A minibinder against a bacterial MmcQ/YjbR family DNA-binding protein

Our target is a bacterial MmcQ/YjbR family DNA-binding protein.

Target sequence: MDAEWLRKLCLSFPGTTEQIQWGYDLLFKVGGKMFAITPLEPAPVCLSFKASPETFAELTERQNIIPAPYLARAQWVGLQTRDALGHDELAELLRESYEMILAKLPKKMQEAIASGRSAGRAGRGGAGRRKKERSLEVAKKLRVGKKRKTRR

Starting binder: SKEDLRESIREVAKAIKKAIKTPAEAELLELIMKNAGDSDEQKEIFNAHREEIAKTKDGREFLQLMKILLKIFVLLNQ

In silico complex, binder last:
Amino acid sequence: MDAEWLRKLCLSFPGTTEQIQWGYDLLFKVGGKMFAITPLEPAPVCLSFKASPETFAELTERQNIIPAPYLARAQWVGLQTRDALGHDELAELLRESYEMILAKLPKKMQEAIASGRSAGRAGRGGAGRRKKERSLEVAKKLRVGKKRKTRR
Amino acid sequence: SKEDLRESIREVAKAIKKAIKTPAEAELLELIMKNAGDSDEQKEIFNAHREEIAKTKDGREFLQLMKILLKIFVLLNQ
Repeated sequence: MDAEWLRKLCLSFPGTTEQIQWGYDLLFKVGGKMFAITPLEPAPVCLSFKASPETFAELTERQNIIPAPYLARAQWVGLQTRDALGHDELAELLRESYEMILAKLPKKMQEAIASGRSAGRAGRGGAGRRKKERSLEVAKKLRVGKKRKTRR
Repeated sequence: SKEDLRESIREVAKAIKKAIKTPAEAELLELIMKNAGDSDEQKEIFNAHREEIAKTKDGREFLQLMKILLKIFVLLNQ
């Protein structure tokens, strides 16, 4: 598979948007939540997506398919080569990743996406503030270790 | 689960600590941590600093680990 094939497929899923983040990584999102990511430059993993527990276990036993680095616990798989999966199987797996993320969105947002309406923005501000506070707590724990080694 | 993602953060943080070779790399990590929960700001900070760090193989390895950390933050917060 190549990046244009991925874009055509993923953007065909209702409510899917794409963004470039962290340099040259292309992310596919539904309702603001990521379901697939592909680097646009050479990388050890060329595509990552979420899988069910059963699919994760099956896929990661195959040649050129690994648990996404540091994300095995979250059941993200990583393809090491563009041909690790056939197009029909990959298309079904990407649809399943999309559907798992879609199902976790607020029901009103799911209904808006299904009807072709734009996703609502209500509640995102509040959720974003709480996420920021929790992320800061995690960052503080990491900073304790890093302060001993960073500035001189 | 969120606890699984927190453990993943601890694991990647150990790898990042081993990969830091320069003050620029340490500063990028510090700035990313200061902006936990603000993924748009983290993206801008990362993009502004990555070019200089990417000039070496060690810097490119560090940046790959930083991208994993940023991805985990996104997953933890979504």

Every structure and binding outcome here comes from a prediction model, and none has been measured.

Step 1. We begin with A26Y and K34E in the binder's second helix. A26 has no steady partner, and K34 only grazes the target's L136. The pair is predicted to make binding weaker, so the starting binder remains our working design. Y26 just brushes the target's G145, and E34 finds no lasting contact. Such faint contacts do little to explain the loss.

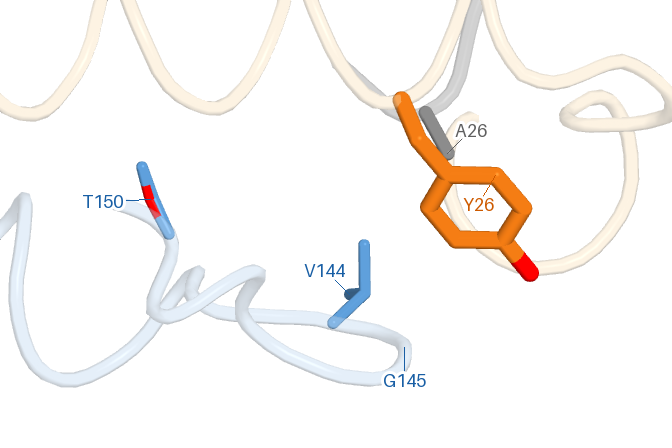
A26Y near the target's V144, G145 and T150, with the old side chain gray, the new one orange and target residues blue. The close-ups each come from a single predicted structure, whose polar contacts are dashed; the text follows the consensus of the predictions, so the two can differ.

Step 2. Next come D4N and A15L in helix 1, where D4 rests against the target's R73 and A15 skims its Y70. Set against the working design, this variant is a weaker binder in the model, and we drop it. N4 still meets R73 and L15 packs on Y70, but the pose shifts. The binder's E7 gains a salt bridge to R73 while its E11 leaves Y70. Either the missing charge or the bulkier leucine could be responsible.

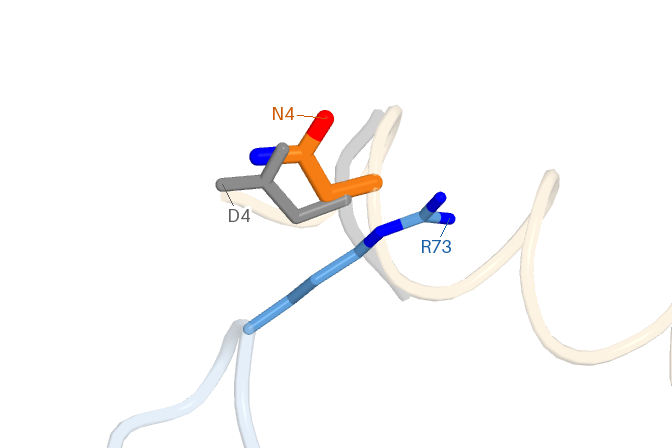
D4N beside the target's R73.

Step 3. Now we pair V12I with K67E. V12, in helix 1, lies against the target's Y70, while K67, in helix 4, packs on its W22 and forms a salt bridge with its D25. The variant is predicted to bind far less avidly than the working design, and is discarded. The model cannot place it with confidence. Glutamate facing D25 would turn attraction into repulsion, though crowding by isoleucine may also contribute.

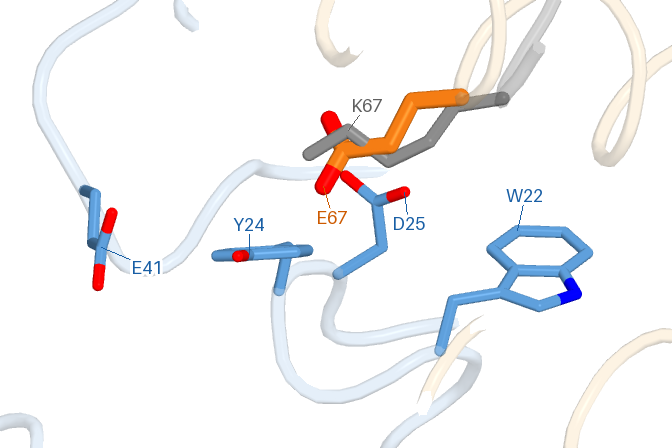
K67E with the target's W22, Y24, D25 and E41.

Step 4. Here V12K alone replaces the valine that sits on the target's Y70. It makes predicted binding far weaker, so valine stays. Again no reliable pose emerges. A long, charged side chain probably fits poorly where a compact, nonpolar one meets the ring.

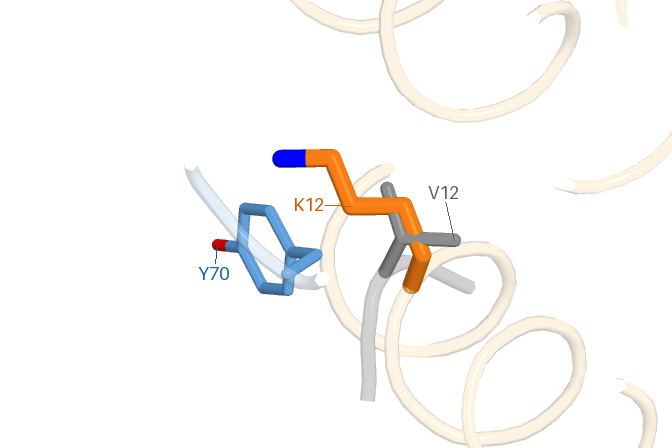
V12K, laid onto the earlier design's pose, beside the target's Y70.

Step 5. We turn to A26G and A36F. A26 has no regular contact in helix 2, and A36, in a loop, touches the target's S135. The modelled variant is an equivalent binder to the working design, which we keep. G26 remains unpartnered, F36 reaches both S135 and V138, and the binder's L29 picks up the target's V144. Extra contact with this lysine- and arginine-rich tail seems to buy little.

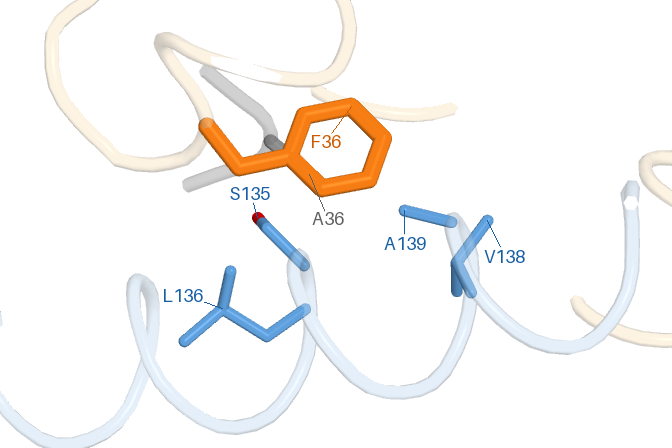
A36F with the target's S135, L136, V138 and A139.

Step 6. Back in helix 1, we make E7I and E11L. E7 leans on the target's R73, and E11 packs on Y70 and forms a salt bridge with R73. This variant is predicted to bind more avidly, and it becomes the working design. The pose shifts, with I7 only grazing R73 and L11 lying on Y70. A nonpolar partner for the tyrosine ring may be worth more than the salt bridge, but we cannot divide the credit between the mutations.

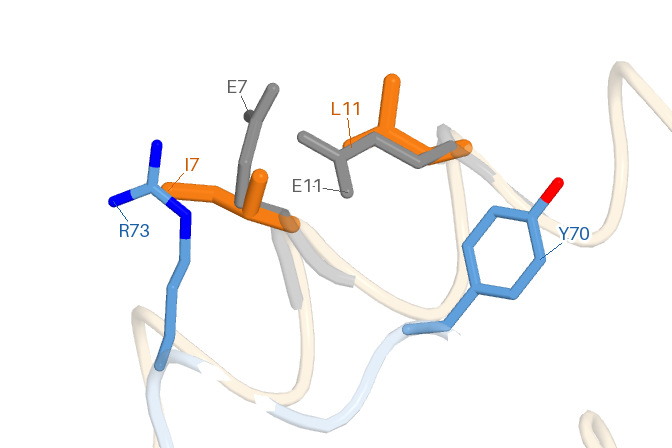
E11L and E7I beside the target's Y70 and R73.

Step 7. Next we combine L11M with Q78D. L11 covers the target's Y70. Q78, the binder's last residue, packs on the target's K33 and hydrogen-bonds to it and to the backbone of M34. Together the mutations are predicted to make binding far weaker, and neither is kept. M11 stays on Y70 and D78 holds K33, but the M34 bond disappears, plausibly because aspartate is shorter and lacks glutamine's amide donor. The pose also shifts, and new contacts from the binder's N47 and R50 do not compensate. Methionine may share the blame.

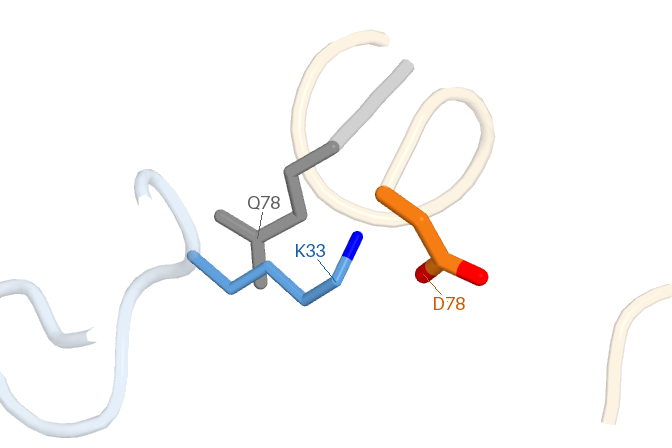
Q78D beside the target's K33, with the old binder laid onto the new pose.

Step 8. E44K reverses a charge in helix 3, at a position with no steady target contact. Compared with the working design, the variant is a weaker binder in the prediction, so E44 stays. K44 has no partner either. The binder's R50 and K67 lose their packing on the target's G23 and W22, respectively, while its Q78 gains packing on M34. The effect looks indirect, and its cause is unclear.

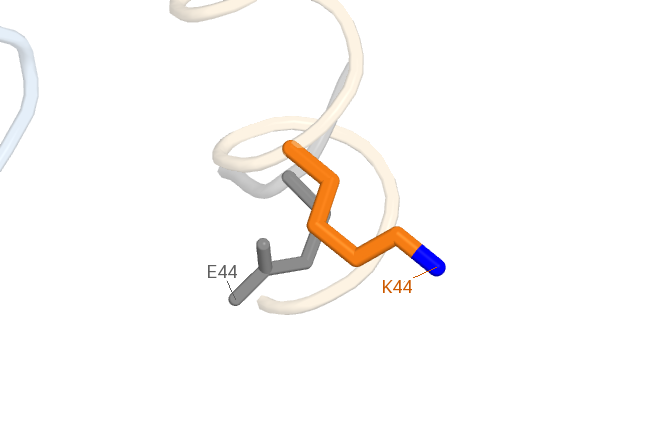
E44K, with no target residue close enough to be drawn.

Step 9. I72A trims a helix 4 side chain that packs against the target's L71. The variant is expected to bind about as well as the working design, and we leave it aside. A72 hardly reaches L71, but the binder's L5 and A15 now meet the target's A74 and Y70. Either these contacts compensate or the isoleucine contributes little.

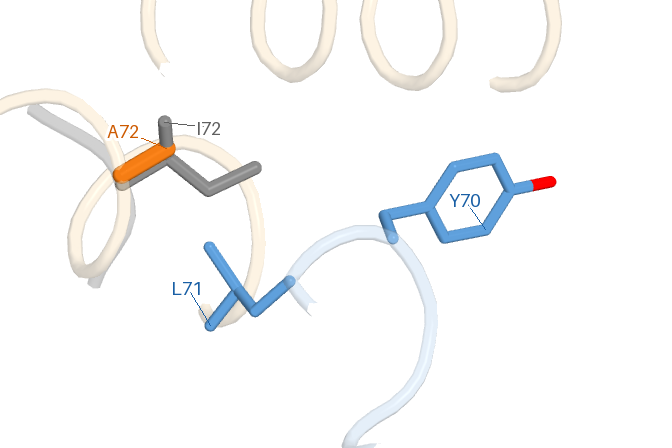
I72A with the target's Y70 and L71.

Step 10. Now take R50I and V74H. R50, in helix 3, rests on the target's G23, and V74, in helix 4, on its W22. The pair makes computed binding weaker and is dropped. I50 barely reaches G23, whereas H74 touches W22, K29 and M34 and hydrogen-bonds to the M34 backbone. Burying a polar ring may cost more than those contacts return, although position 50 could matter too.

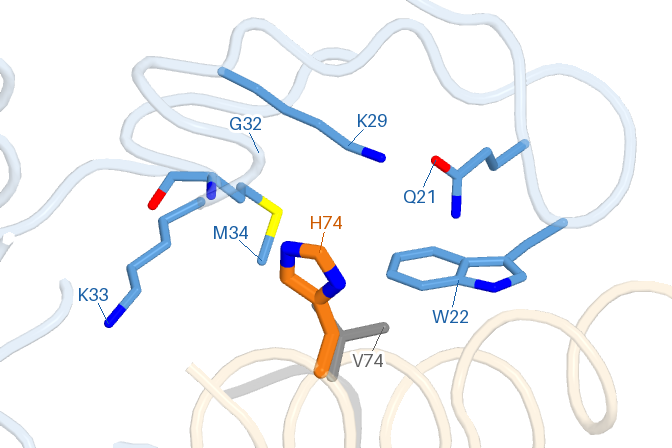
V74H among the target's Q21, W22, K29, G32, K33 and M34.

Step 11. We try R50S with K67R. R50 touches the target's G23, while K67 packs on W22 and D25 and forms salt bridges with D25 and E41. Set against the working design, the variant is a predicted equal, so nothing changes. S50 loses contact, and R67 retains W22 and both bridges. This suggests that either positive side chain serves at 67, and that R50 is not essential.

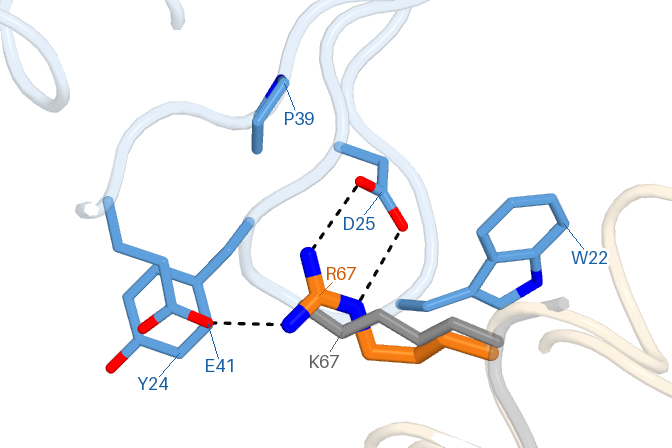
K67R with the target's W22, Y24, D25, P39 and E41.

Step 12. The mutations here are S8V and Q64I. S8, in helix 1, hydrogen-bonds to the backbone of the target's Y70, and Q64, in helix 4, brushes its E41. The variant is expected to bind far less avidly, and we discard it. No dependable pose is found. Valine has no hydroxyl to make that bond, which is a plausible cause, but Q64I is not tested separately.

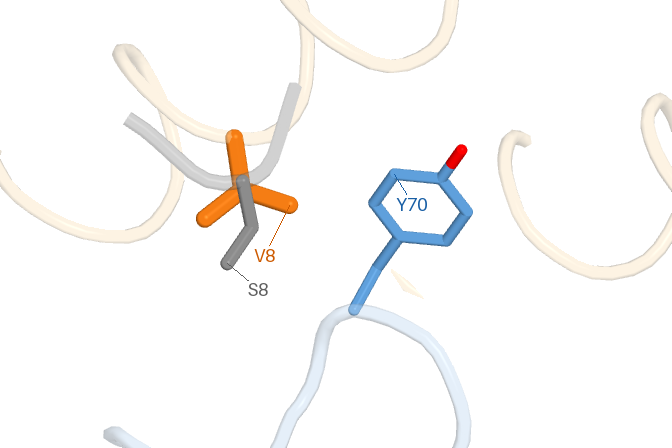
S8V beside the target's Y70.

Step 13. F46L changes a helix 3 residue that packs against the target's W22. This one mutation is predicted to make binding far weaker, so F46 stays. The model no longer settles on a pose. Leucine is also hydrophobic, so the size and flat face of phenylalanine probably matter against the tryptophan.

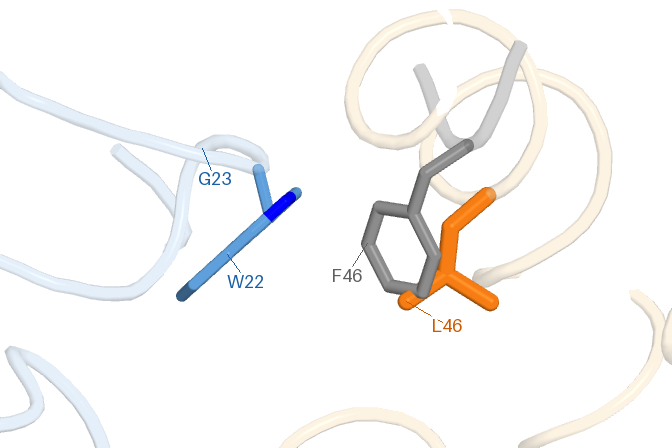
F46L with the target's W22 and G23.

Step 14. K43D reverses the charge of a helix 3 residue resting on the target's Q21. Against the working design, the variant is a far stronger binder in the model, and we carry it forward. D43 packs on Q21 and W22, hydrogen-bonds to the W22 backbone and forms a salt bridge with K131. The binder's D40 also pairs with K131, its N47 bonds to the G23 backbone, and its R50 meets Y24. A short carboxylate can accept a backbone hydrogen bond, as lysine cannot, and that may seat the whole helix better.

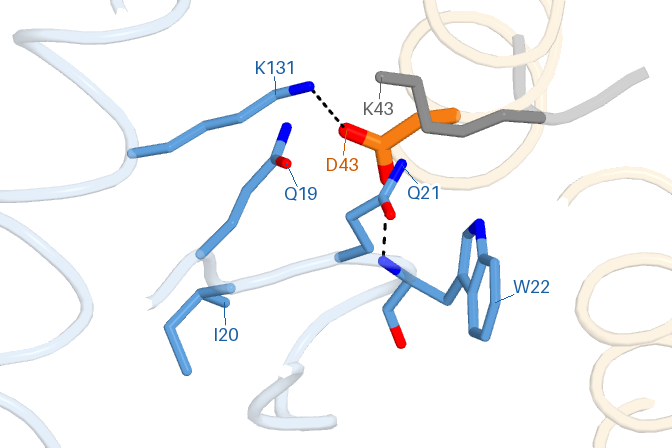
K43D with the target's Q19, I20, Q21, W22 and K131.

Step 15. Next come D40E and D43A in helix 3. Both aspartates pair with the target's K131, and D43 also holds Q21 and W22. The variant is predicted to bind less avidly than the working design, so both aspartates stay. E40 only skims Q21, A43 hardly touches Q21 or W22, and the binder's V74 loses the target's M34. Losing the backbone bond and both bridges probably accounts for the decline.

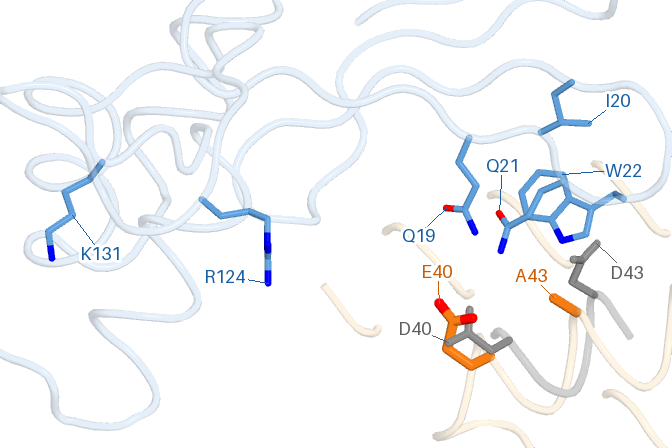
D43A and D40E with the target's Q19, I20, Q21, W22, R124 and K131.

Step 16. We pair D40G with L75Y. D40 forms its bridge to the target's K131, and L75, in helix 4, nestles among its M34, L71 and W76. The pair makes predicted binding far weaker and is set aside. G40 has no steady contact. Y75 keeps M34 and W76, trades L71 for A74, and hydrogen-bonds to the target's K50. Tyrosine may be too large for this hydrophobic patch, and glycine may loosen helix 3.

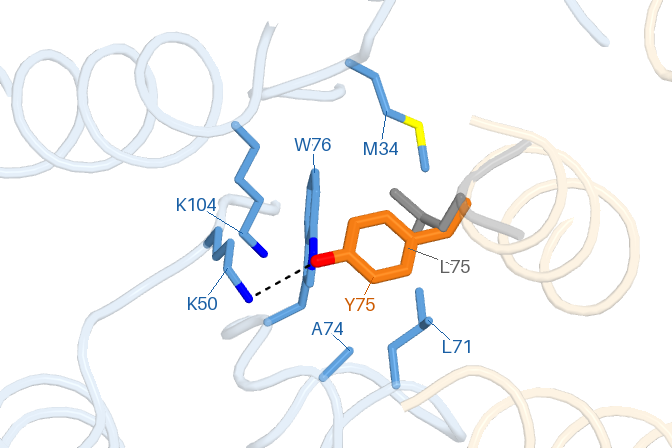
L75Y among the target's M34, K50, L71, A74, W76 and K104.

Step 17. We revisit E44K, now with V74L. E44 still has no steady partner, while V74 packs on the target's W22 and M34. The variant is a stronger predicted binder than the working design and replaces it. K44 makes no lasting contact, and L74 keeps both partners. The binder's K71 gains the target's M34 and L71, while its D40 lets go of K131. Since E44K alone fared worse earlier, fuller packing by leucine is the likelier explanation, though the background has changed and V74L is never tried alone.

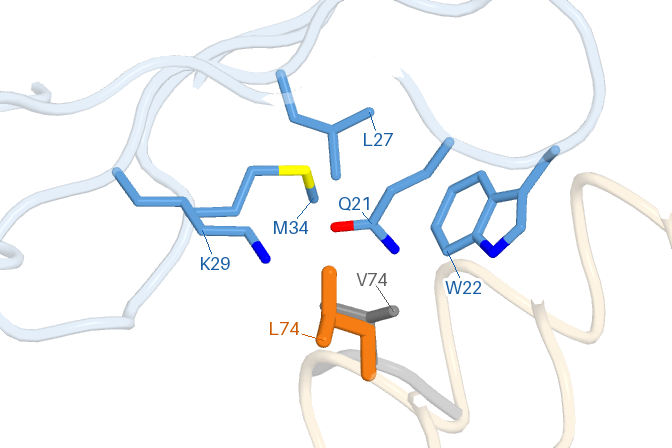
V74L with the target's Q21, W22, L27, K29 and M34.

That is the best design overall, carrying E7I, E11L, K43D, E44K and V74L. It has a confidently modelled interface and is predicted to bind far better than the starting binder.

Final binder: SKEDLRISIRLVAKAIKKAIKTPAEAELLELIMKNAGDSDEQDKIFNAHREEIAKTKDGREFLQLMKILLKIFLLLNQ

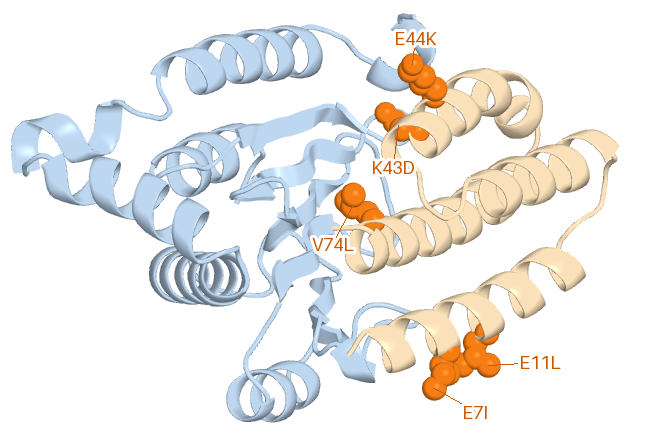
The final complex, with the target pale blue, the binder pale orange and side chains that differ from the start as orange spheres.

So what does this target want? The predictions favor a binder built around two of the target's aromatic residues, W22 and Y70. Around W22, they favor phenylalanine at binder position 46, aspartate at 43 to bond with the backbone, and a positive side chain at 67 facing the target's D25. Single mutations support the first two. At Y70, they favor valine at binder position 12 and, on evidence from paired mutations, leucine at 11 and the hydroxyl of serine at 8.

Between these sites, the binder's K71, L74 and L75 cover the hydrophobic surface around the target's M34, and its Q78 bonds to the backbone there. Binder positions 50 and 72 look more forgiving, and contacts with the target's tail seem to add little. The predictions argue against lysine at 12 or 43 and leucine at 46. More tentatively, they disfavor acids at 67 or 78 and polar rings at 74 or 75, even where those rings add a hydrogen bond.